Reading a nanobody interface one mutant at a time

The target is a putative transcriptional regulator from Desulfitobacteriaceae, possibly a single domain of it: MLIEIDMHSSIPIYKQLKTAIVSGILSGELHEGDNLPSIRQLASDLGINLHTVRKVYEMLCDEGYIKIHRSKGAEICSPPKLNKEDLSVFEKLLLPIVIELRARDIGEERFAALMKDLWEKSIEGGNHHE

The starting binder is a nanobody: DVQLVESGGGLVQPGGSLRLSCAASGDVSRIDEMGWYRQAPGKQRELVATIDNGGILKYADSVKGRFTISRDNAKNTVYLQMNSLRPEDTAVYYCNAARDTRWGLRLIYWGQGTLVTVSS

The predicted pose of the binder on its target:
Amino acid sequence: MLIEIDMHSSIPIYKQLKTAIVSGILSGELHEGDNLPSIRQLASDLGINLHTVRKVYEMLCDEGYIKIHRSKGAEICSPPKLNKEDLSVFEKLLLPIVIELRARDIGEERFAALMKDLWEKSIEGGNHHE
Amino acid sequence: DVQLVESGGGLVQPGGSLRLSCAASGDVSRIDEMGWYRQAPGKQRELVATIDNGGILKYADSVKGRFTISRDNAKNTVYLQMNSLRPEDTAVYYCNAARDTRWGLRLIYWGQGTLVTVSS
Repeated sequence: MLIEIDMHSSIPIYKQLKTAIVSGILSGELHEGDNLPSIRQLASDLGINLHTVRKVYEMLCDEGYIKIHRSKGAEICSPPKLNKEDLSVFEKLLLPIVIELRARDIGEERFAALMKDLWEKSIEGGNHHE
Repeated sequence: DVQLVESGGGLVQPGGSLRLSCAASGDVSRIDEMGWYRQAPGKQRELVATIDNGGILKYADSVKGRFTISRDNAKNTVYLQMNSLRPEDTAVYYCNAARDTRWGLRLIYWGQGTLVTVSS
């Protein structure tokens, strides 16, 4: 499966890279115990700023997707179960998007259908070529 | 990083021809695929044609037999020869480049776009 990073998207590269790694964990392409490349190696291979990769690894670590070892680098781990505080963070991230969609008259039924479609796309491992 | 610059767009009558060019610069030695996408007003961006490093060509069904993609590796330039143009070919045409990494990530680069208008 190829996960695409759009170098000219309005979505920042660090958000795209973080989503690509989490999608790999969800799809099973990245397993618990697997090692990610070093920050320097990944930055070089992608041709992006080293600080961008570092930011992503720090976020993944803070969120429990990886742990960082001095000698072994970054290791994939099982994230903790979703709690109420986590849901509140996701609600704050989603609210601006929902406001803009409603302002453009999406309607409740079309919004629900969009959410269902996104749910199905996430199960199919991120990038969907059909 | 990779930069893409398109040229060759314009106004043409139905049945006419245009040739688009896309010059790539920057880290071009690592580009695995180049191609063209288009976006008509109010529509999603769609694939038109691609050419990879192995010379494998892909075309959208709507342009097969009318459009030809080619590449000049010495100039790092990709061309789209568009023949038998129709009003439905009217769109902004975007050059695209892709680089596959060994980590399962595909880096996507876009040009600014060049407008093609086919009007009777």

The site combines a strand near the target's N-terminus (Ile3 to Asp6), the loop residues flanking it, and a helical surface that includes Leu42, Asp45 and Leu46. The nanobody meets it mainly through its CDR3 loop. Binder residues 104, 106 and 108 form backbone hydrogen bonds with the target's Ile3, Ile5 and Met7, while binder Trp103, Leu105 and Leu107 lie against largely nonpolar surface. Numbering is sequential along each chain, with no antibody scheme applied.

Every structure and binding outcome here is a prediction, with no experimental affinity measurement behind it. Each mutant is made from and compared with the working design, the best so far, and all edits are in the binder.

What does Asp100Tyr do in CDR3? The mutant is predicted to bind worse and is set aside. The aspartate only grazes the target's Leu2, and with tyrosine no reliable binding pose emerges. So faint a contact does not explain the result, though a large ring may disturb the loop's shape.

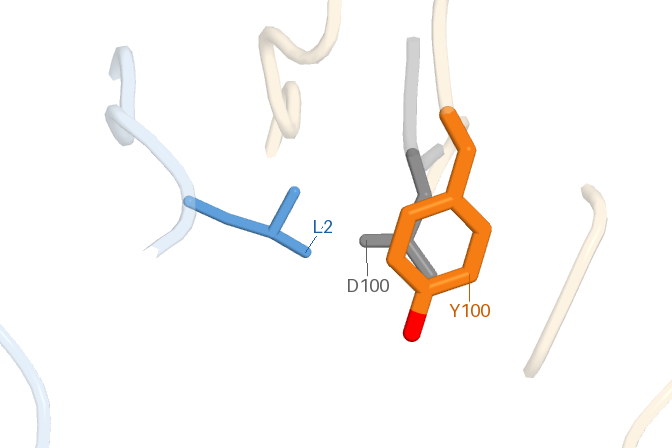
Asp100Tyr near target Leu2, with the old side chain gray, the new one orange and target residues blue. The close-ups each come from a single predicted structure, whose polar contacts are dashed; only those that persist from model to model count as bonds in the text.

How does the neighboring edit Arg99Ile fare? The modelled interface improves, and this mutant becomes the working design. Arginine donates a hydrogen bond to the backbone of target Asp45, whereas isoleucine makes no lasting contact with the target. The contacts do not account for the gain. One possibility is that a less flexible side chain helps hold CDR3 in a suitable shape.

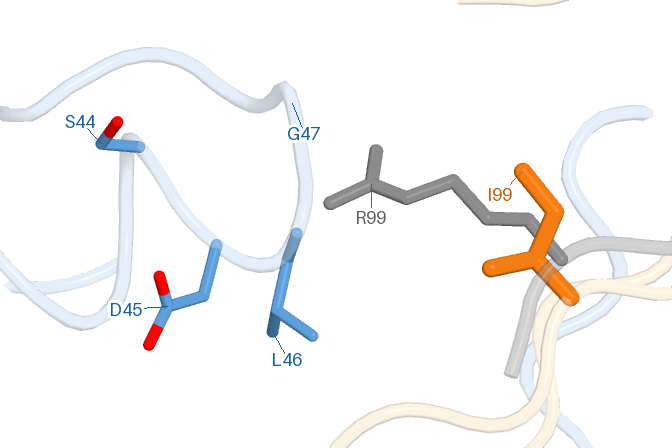
Arg99Ile beside target Ser44, Asp45, Leu46 and Gly47.

What follows from combining Asp32Thr in CDR1 with Ile108Leu in CDR3? Predicted binding is about the same, and neither edit is carried forward. Position 32 has no persistent target contact in either form. Leucine at 108 rests on target Glu4 as isoleucine does and keeps the backbone hydrogen bonds to Ile5 and Met7. Binder Arg106 gains a salt bridge to Glu4, with no evident net benefit.

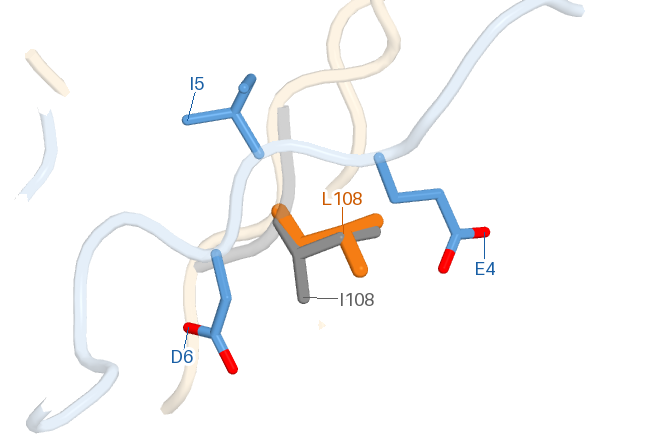
Ile108Leu beside target Glu4, Ile5 and Asp6.

What happens with Leu107Ser? This mutant is expected to be a much weaker binder and is dropped. Leucine sits against the target's Ile5 and Leu46, linking the strand and the helix, while the serine version has no dependable pose. A small polar side chain probably leaves that hydrophobic space poorly filled.

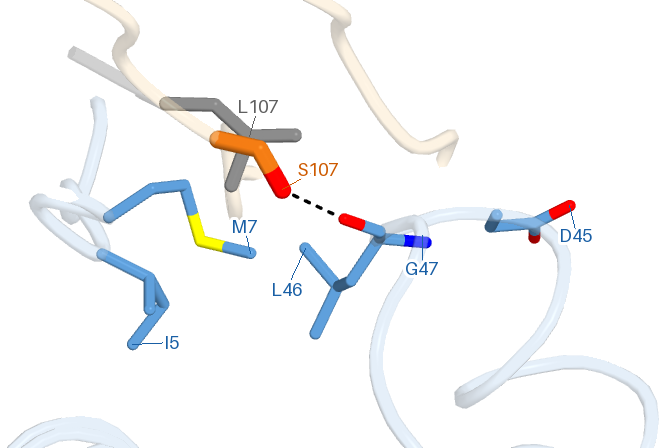
Leu107Ser with target Ile5, Met7, Asp45, Leu46 and Gly47.

And if Leu105Val is made together with Tyr109Leu? The pair is computed to be strongly unfavorable, so the working design stands. Beforehand, Leu105 touches target Leu46 and Tyr109 touches target Met7. Afterward, the binder cannot be placed with confidence. Both edits shrink a contacting side chain, but this mutant cannot tell us how much each matters.

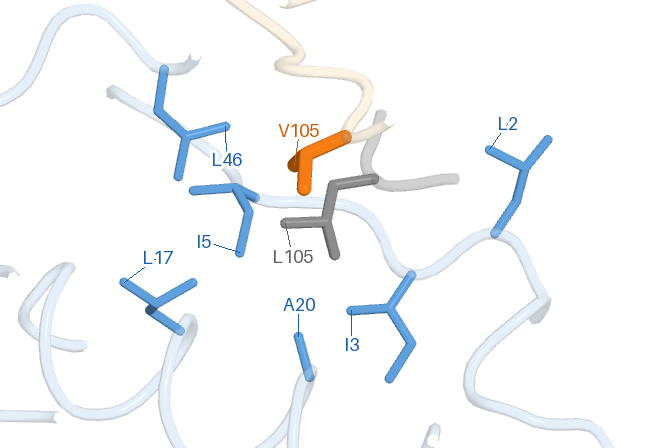
Leu105Val, laid onto the working design's pose, with target Ile3, Ile5, Leu17, Ala20 and Leu46.

What does Gly104Phe bring? The mutant is predicted to bind better and takes over as the working design. Glycine offers only a backbone hydrogen bond to target Ile3. Phenylalanine keeps that bond and lays its ring against Ile3, Ala20, Gly24, Glu29 and Leu30. The small alanine and glycine on the target's helix plausibly leave room for a broad nonpolar ring, and covering this patch seems to outweigh a lost contact between binder Thr101 and target Leu46.

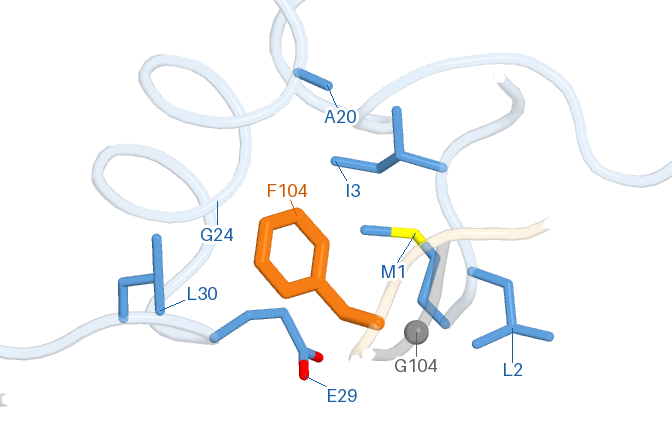
Gly104Phe among target Ile3, Ala20, Gly24, Glu29 and Leu30.

How does Phe104Leu compare? It is expected to reduce affinity, and phenylalanine stays. Leucine preserves the backbone bond to target Ile3 but touches Leu2 in place of the patch the ring covers. Hydrophobicity alone appears insufficient without the ring's reach and flat shape.

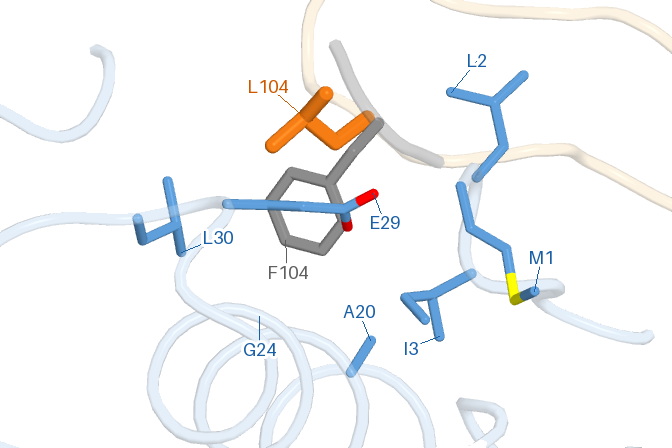
Phe104Leu with target Leu2, Ile3, Ala20, Gly24, Glu29 and Leu30.

What about Phe104His? The modelled interface deteriorates, and the edit is discarded. Histidine also holds the backbone bond but loses the side-chain packing, even as binder Leu105 picks up target Ile3. Its ring is smaller and more polar. Taken with the leucine result, this suggests that the patch prefers a side chain that is both large and nonpolar.

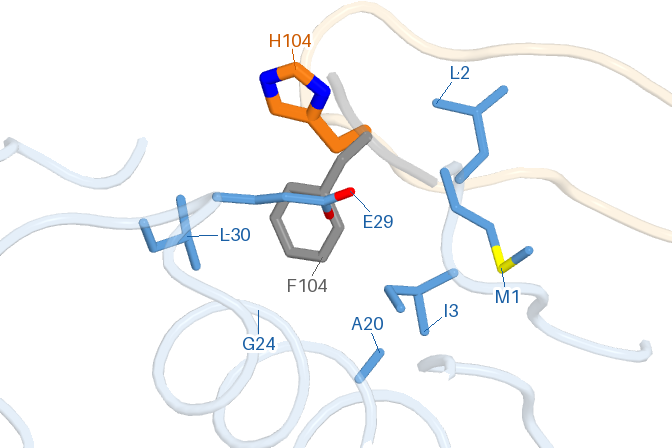
Phe104His with target Ile3, Ala20, Gly24, Glu29 and Leu30.

Where does Leu107Phe lead? To a mutant predicted to bind far worse, which is not kept. In the working design, leucine contacts target Ile5, Met7 and Leu46. Phenylalanine touches all of these and reaches Ile48 too, so lost contacts are not the explanation. The ring may crowd a space that fits leucine, a reminder that touching more of the target need not mean fitting it better.

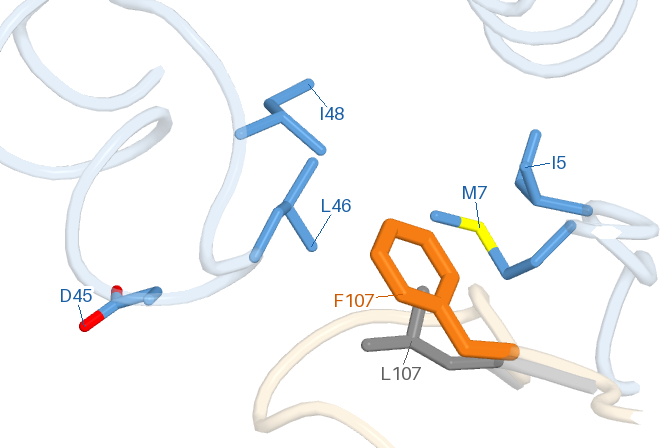
Leu107Phe among target Ile5, Met7, Leu46 and Ile48.

What is the effect of Tyr109Thr? It is expected to reduce affinity sharply, so tyrosine remains. The tyrosine lies against target Met7 and His8, whereas threonine just brushes Met7. Other binder contacts go too: Leu107 with Met7, Phe104 with Gly24, and Asp100 with Leu2. A new Leu105 contact with target Ile3 and an Arg106 salt bridge to Glu4 do not compensate. The ring may help seat the whole loop.

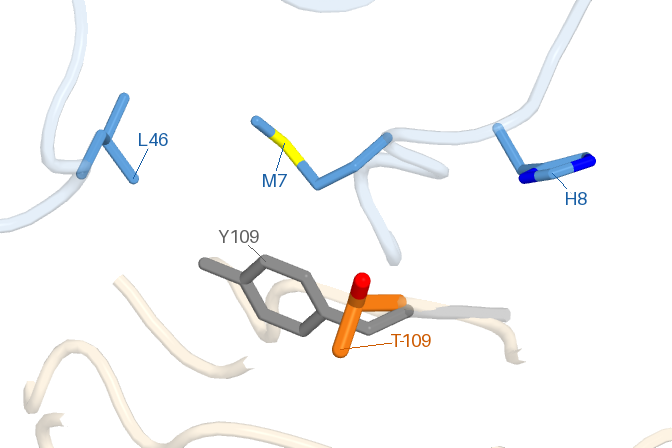
Tyr109Thr near target Met7, His8 and Leu46.

How does Ile108Val turn out? The edit is computed to be unfavorable and is left behind. Valine retains the packing on target Glu4 and the backbone bonds to Ile5 and Met7, and adds a contact with Asp6. In the binder's framework, Tyr37 now touches target His129 and Trp110 forms a backbone hydrogen bond with His8. These gains leave the decline unexplained, though valine has less nonpolar surface than isoleucine or leucine.

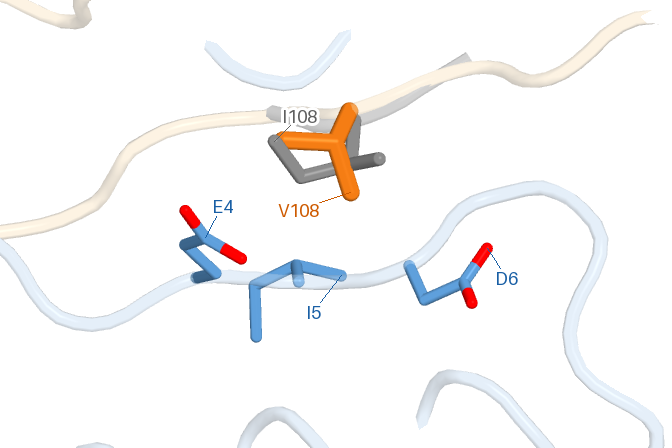
Ile108Val beside target Glu4, Ile5 and Asp6.

What does Tyr109Leu do on its own? The modelled interface deteriorates greatly, and the working design is unchanged. Leucine keeps target Met7 but loses His8. Binder residues 103 to 105 also shift their contacts, with Phe104 leaving target Gly24 and Glu29 and picking up Ile21. Since threonine and leucine both give up His8, an aromatic ring spanning Met7 and His8 is probably what matters. This edit could also account for much of the earlier result with Leu105Val.

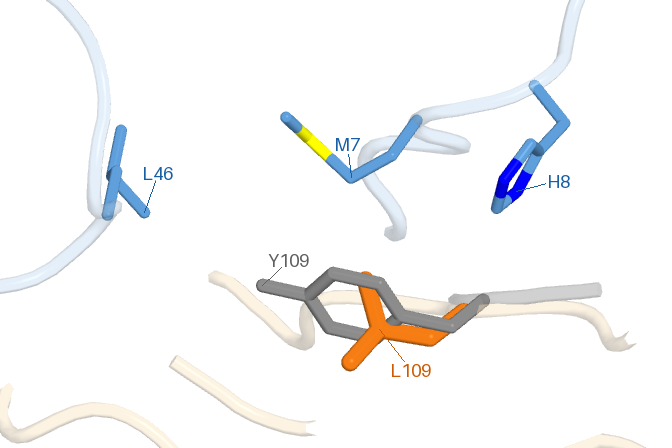
Tyr109Leu near target Met7, His8 and Leu46.

How does Leu107Ile fare? The mutant is expected to be a weaker binder and is passed over. Isoleucine still meets target Met7 and Leu46 but loses Ile5, while binder Leu105 gains Ile3. Isoleucine matches leucine in size but branches closer to the backbone. Alongside serine and phenylalanine, it points to a space that is selective for shape as well as size and polarity.

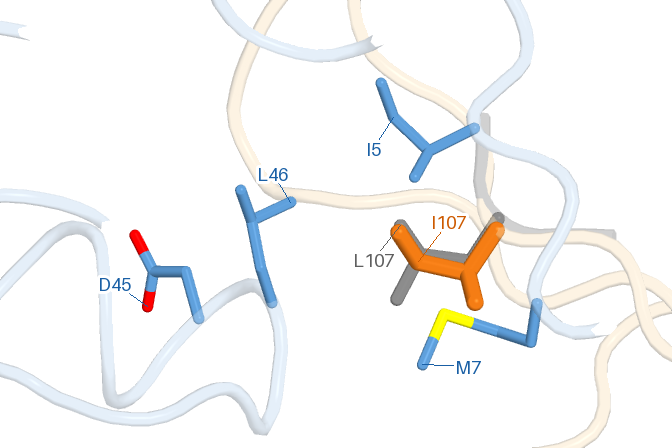
Leu107Ile with target Ile5, Met7, Asp45 and Leu46.

What comes of Thr101Ile? It is predicted to bind worse, and threonine is retained. Threonine skims target Asp45 and Leu46, while isoleucine presses on Asp45. Binder Arg102 and Phe104 gain contacts with target Pro37 and Leu36 respectively, but Trp103 loses Leu36, Pro37 and Leu42. The bulkier side chain may rearrange the loop at the expense of the tryptophan's hydrophobic seat.

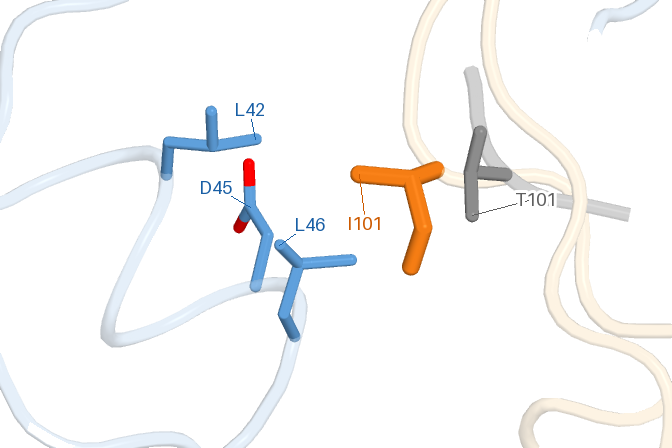
Thr101Ile near target Leu42, Asp45 and Leu46.

And Leu105Ala? This edit is computed to be unfavorable and is not adopted. Leucine reaches target Leu46, whereas alanine touches Ile5 instead. The loop's contacts shuffle: binder Thr101 takes up Leu46 and Arg102 forms a backbone hydrogen bond with Asp45, but Trp103 loses Leu36 and Phe104 loses its packing on Ile3. A methyl group is probably too small to fill this space and support the neighboring rings.

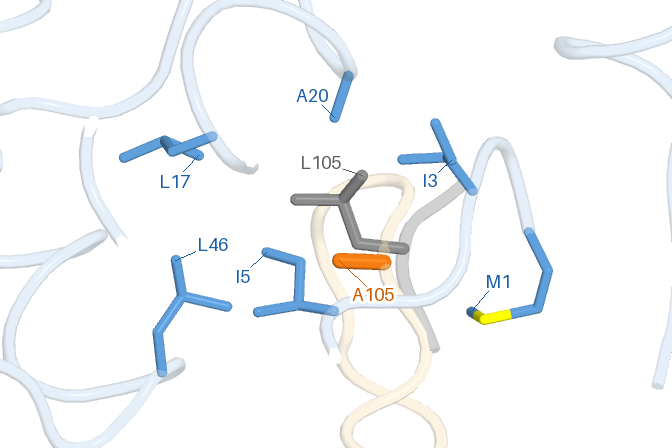
Leu105Ala with target Ile3, Ile5, Leu17, Ala20 and Leu46.

What happens when Arg102Asn is paired with Ile108Leu? The combination is expected to enhance affinity, and both edits enter the working design. Arg102, which forms a salt bridge with target Asp45 in the starting design, by now makes only glancing contact with Gln41 and Asp45. The shorter, neutral asparagine nestles against Asp45. Leu108 reproduces isoleucine's contacts, and binder Leu105 gains target Ile3. The earlier mutant containing Ile108Leu made little difference, which hints at a role for asparagine, but neither edit is tested alone.

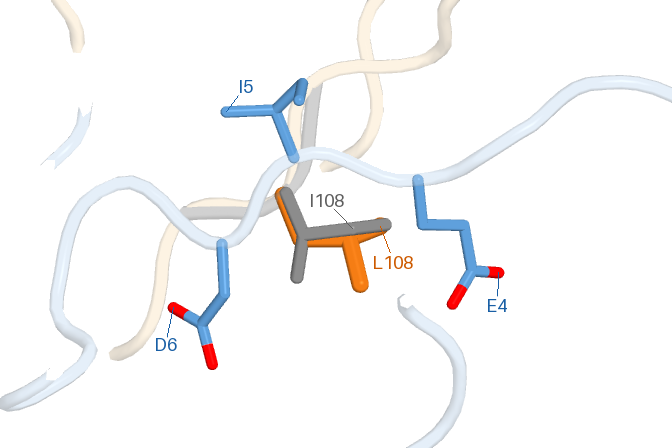
Ile108Leu in the mutant that also carries Arg102Asn, beside target Glu4, Ile5 and Asp6.

What does Asp100Tyr do in this altered loop? The mutant is predicted to bind much worse and is set aside. Aspartate now rests against target Leu2, which tyrosine hardly reaches, and binder Arg106 loses Leu2 as well. Thr101 gains a contact with target Leu46 and Arg106 a salt bridge to Glu4, without rescuing the mutant. The result in both backgrounds suggests that the ring fits this part of the loop poorly.

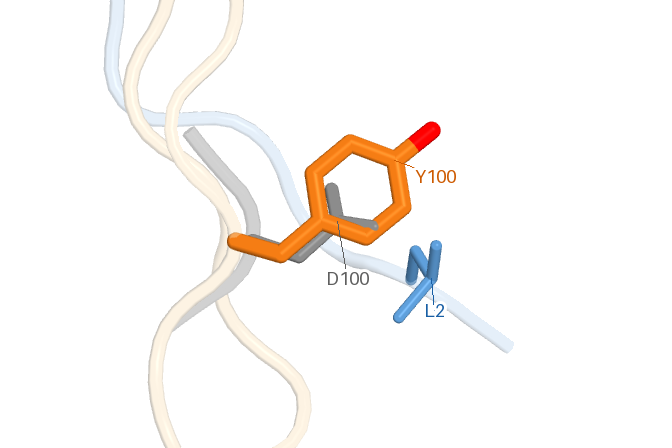
Asp100Tyr in the later working design, near target Leu2.

The best design overall carries Arg99Ile, Arg102Asn, Gly104Phe and Ile108Leu, and is predicted to bind far better than the start: DVQLVESGGGLVQPGGSLRLSCAASGDVSRIDEMGWYRQAPGKQRELVATIDNGGILKYADSVKGRFTISRDNAKNTVYLQMNSLRPEDTAVYYCNAAIDTNWFLRLLYWGQGTLVTVSS

Its interface is modelled with confidence. CDR3 still dominates, supported by a hydrogen bond from binder Arg30 to the backbone of target Asp45, a salt bridge from binder Arg45 to target Glu130, and binder Trp110 against target His8.

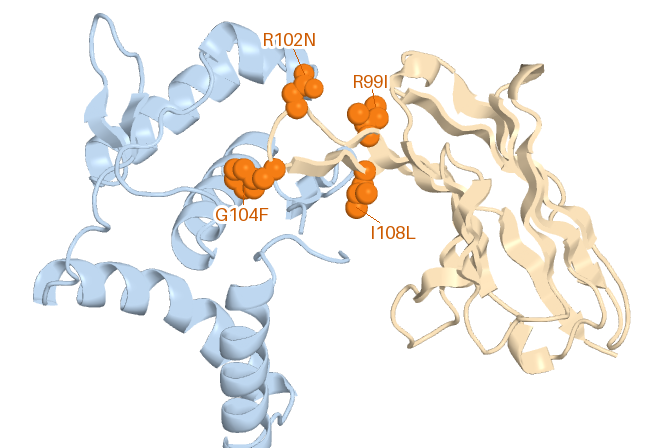
The whole final complex, with the target pale blue, the binder pale orange and side chains that differ from the start as orange spheres.

For this target, the predictions favor a loop that pairs its backbone with Ile3, Ile5 and Met7 and presents well-fitted hydrophobic side chains. On the binder, that means phenylalanine at 104 over the target's Ala20, Gly24 and Leu30, leucine at 105 against Ile3 and Leu46, leucine at 107 among Ile5, Met7 and Leu46, and tyrosine at 109 across Met7 and His8. Binder Trp103 and Arg106 are never edited, but they cover the target's Leu36, Pro37 and Leu42 surface and its Leu2 and Glu4, respectively. Leucine or isoleucine suits 108, isoleucine is preferred to arginine at 99, and asparagine at 102 is favored in company with Leu108.

The predictions argue against tyrosine at 100, isoleucine at 101, smaller or more polar replacements for the rings at 104 and 109, trimming 105 or 108, and changing the size or branching of Leu107. An added contact or salt bridge is no guarantee of better predicted binding, especially when it comes at the cost of this hydrophobic fit.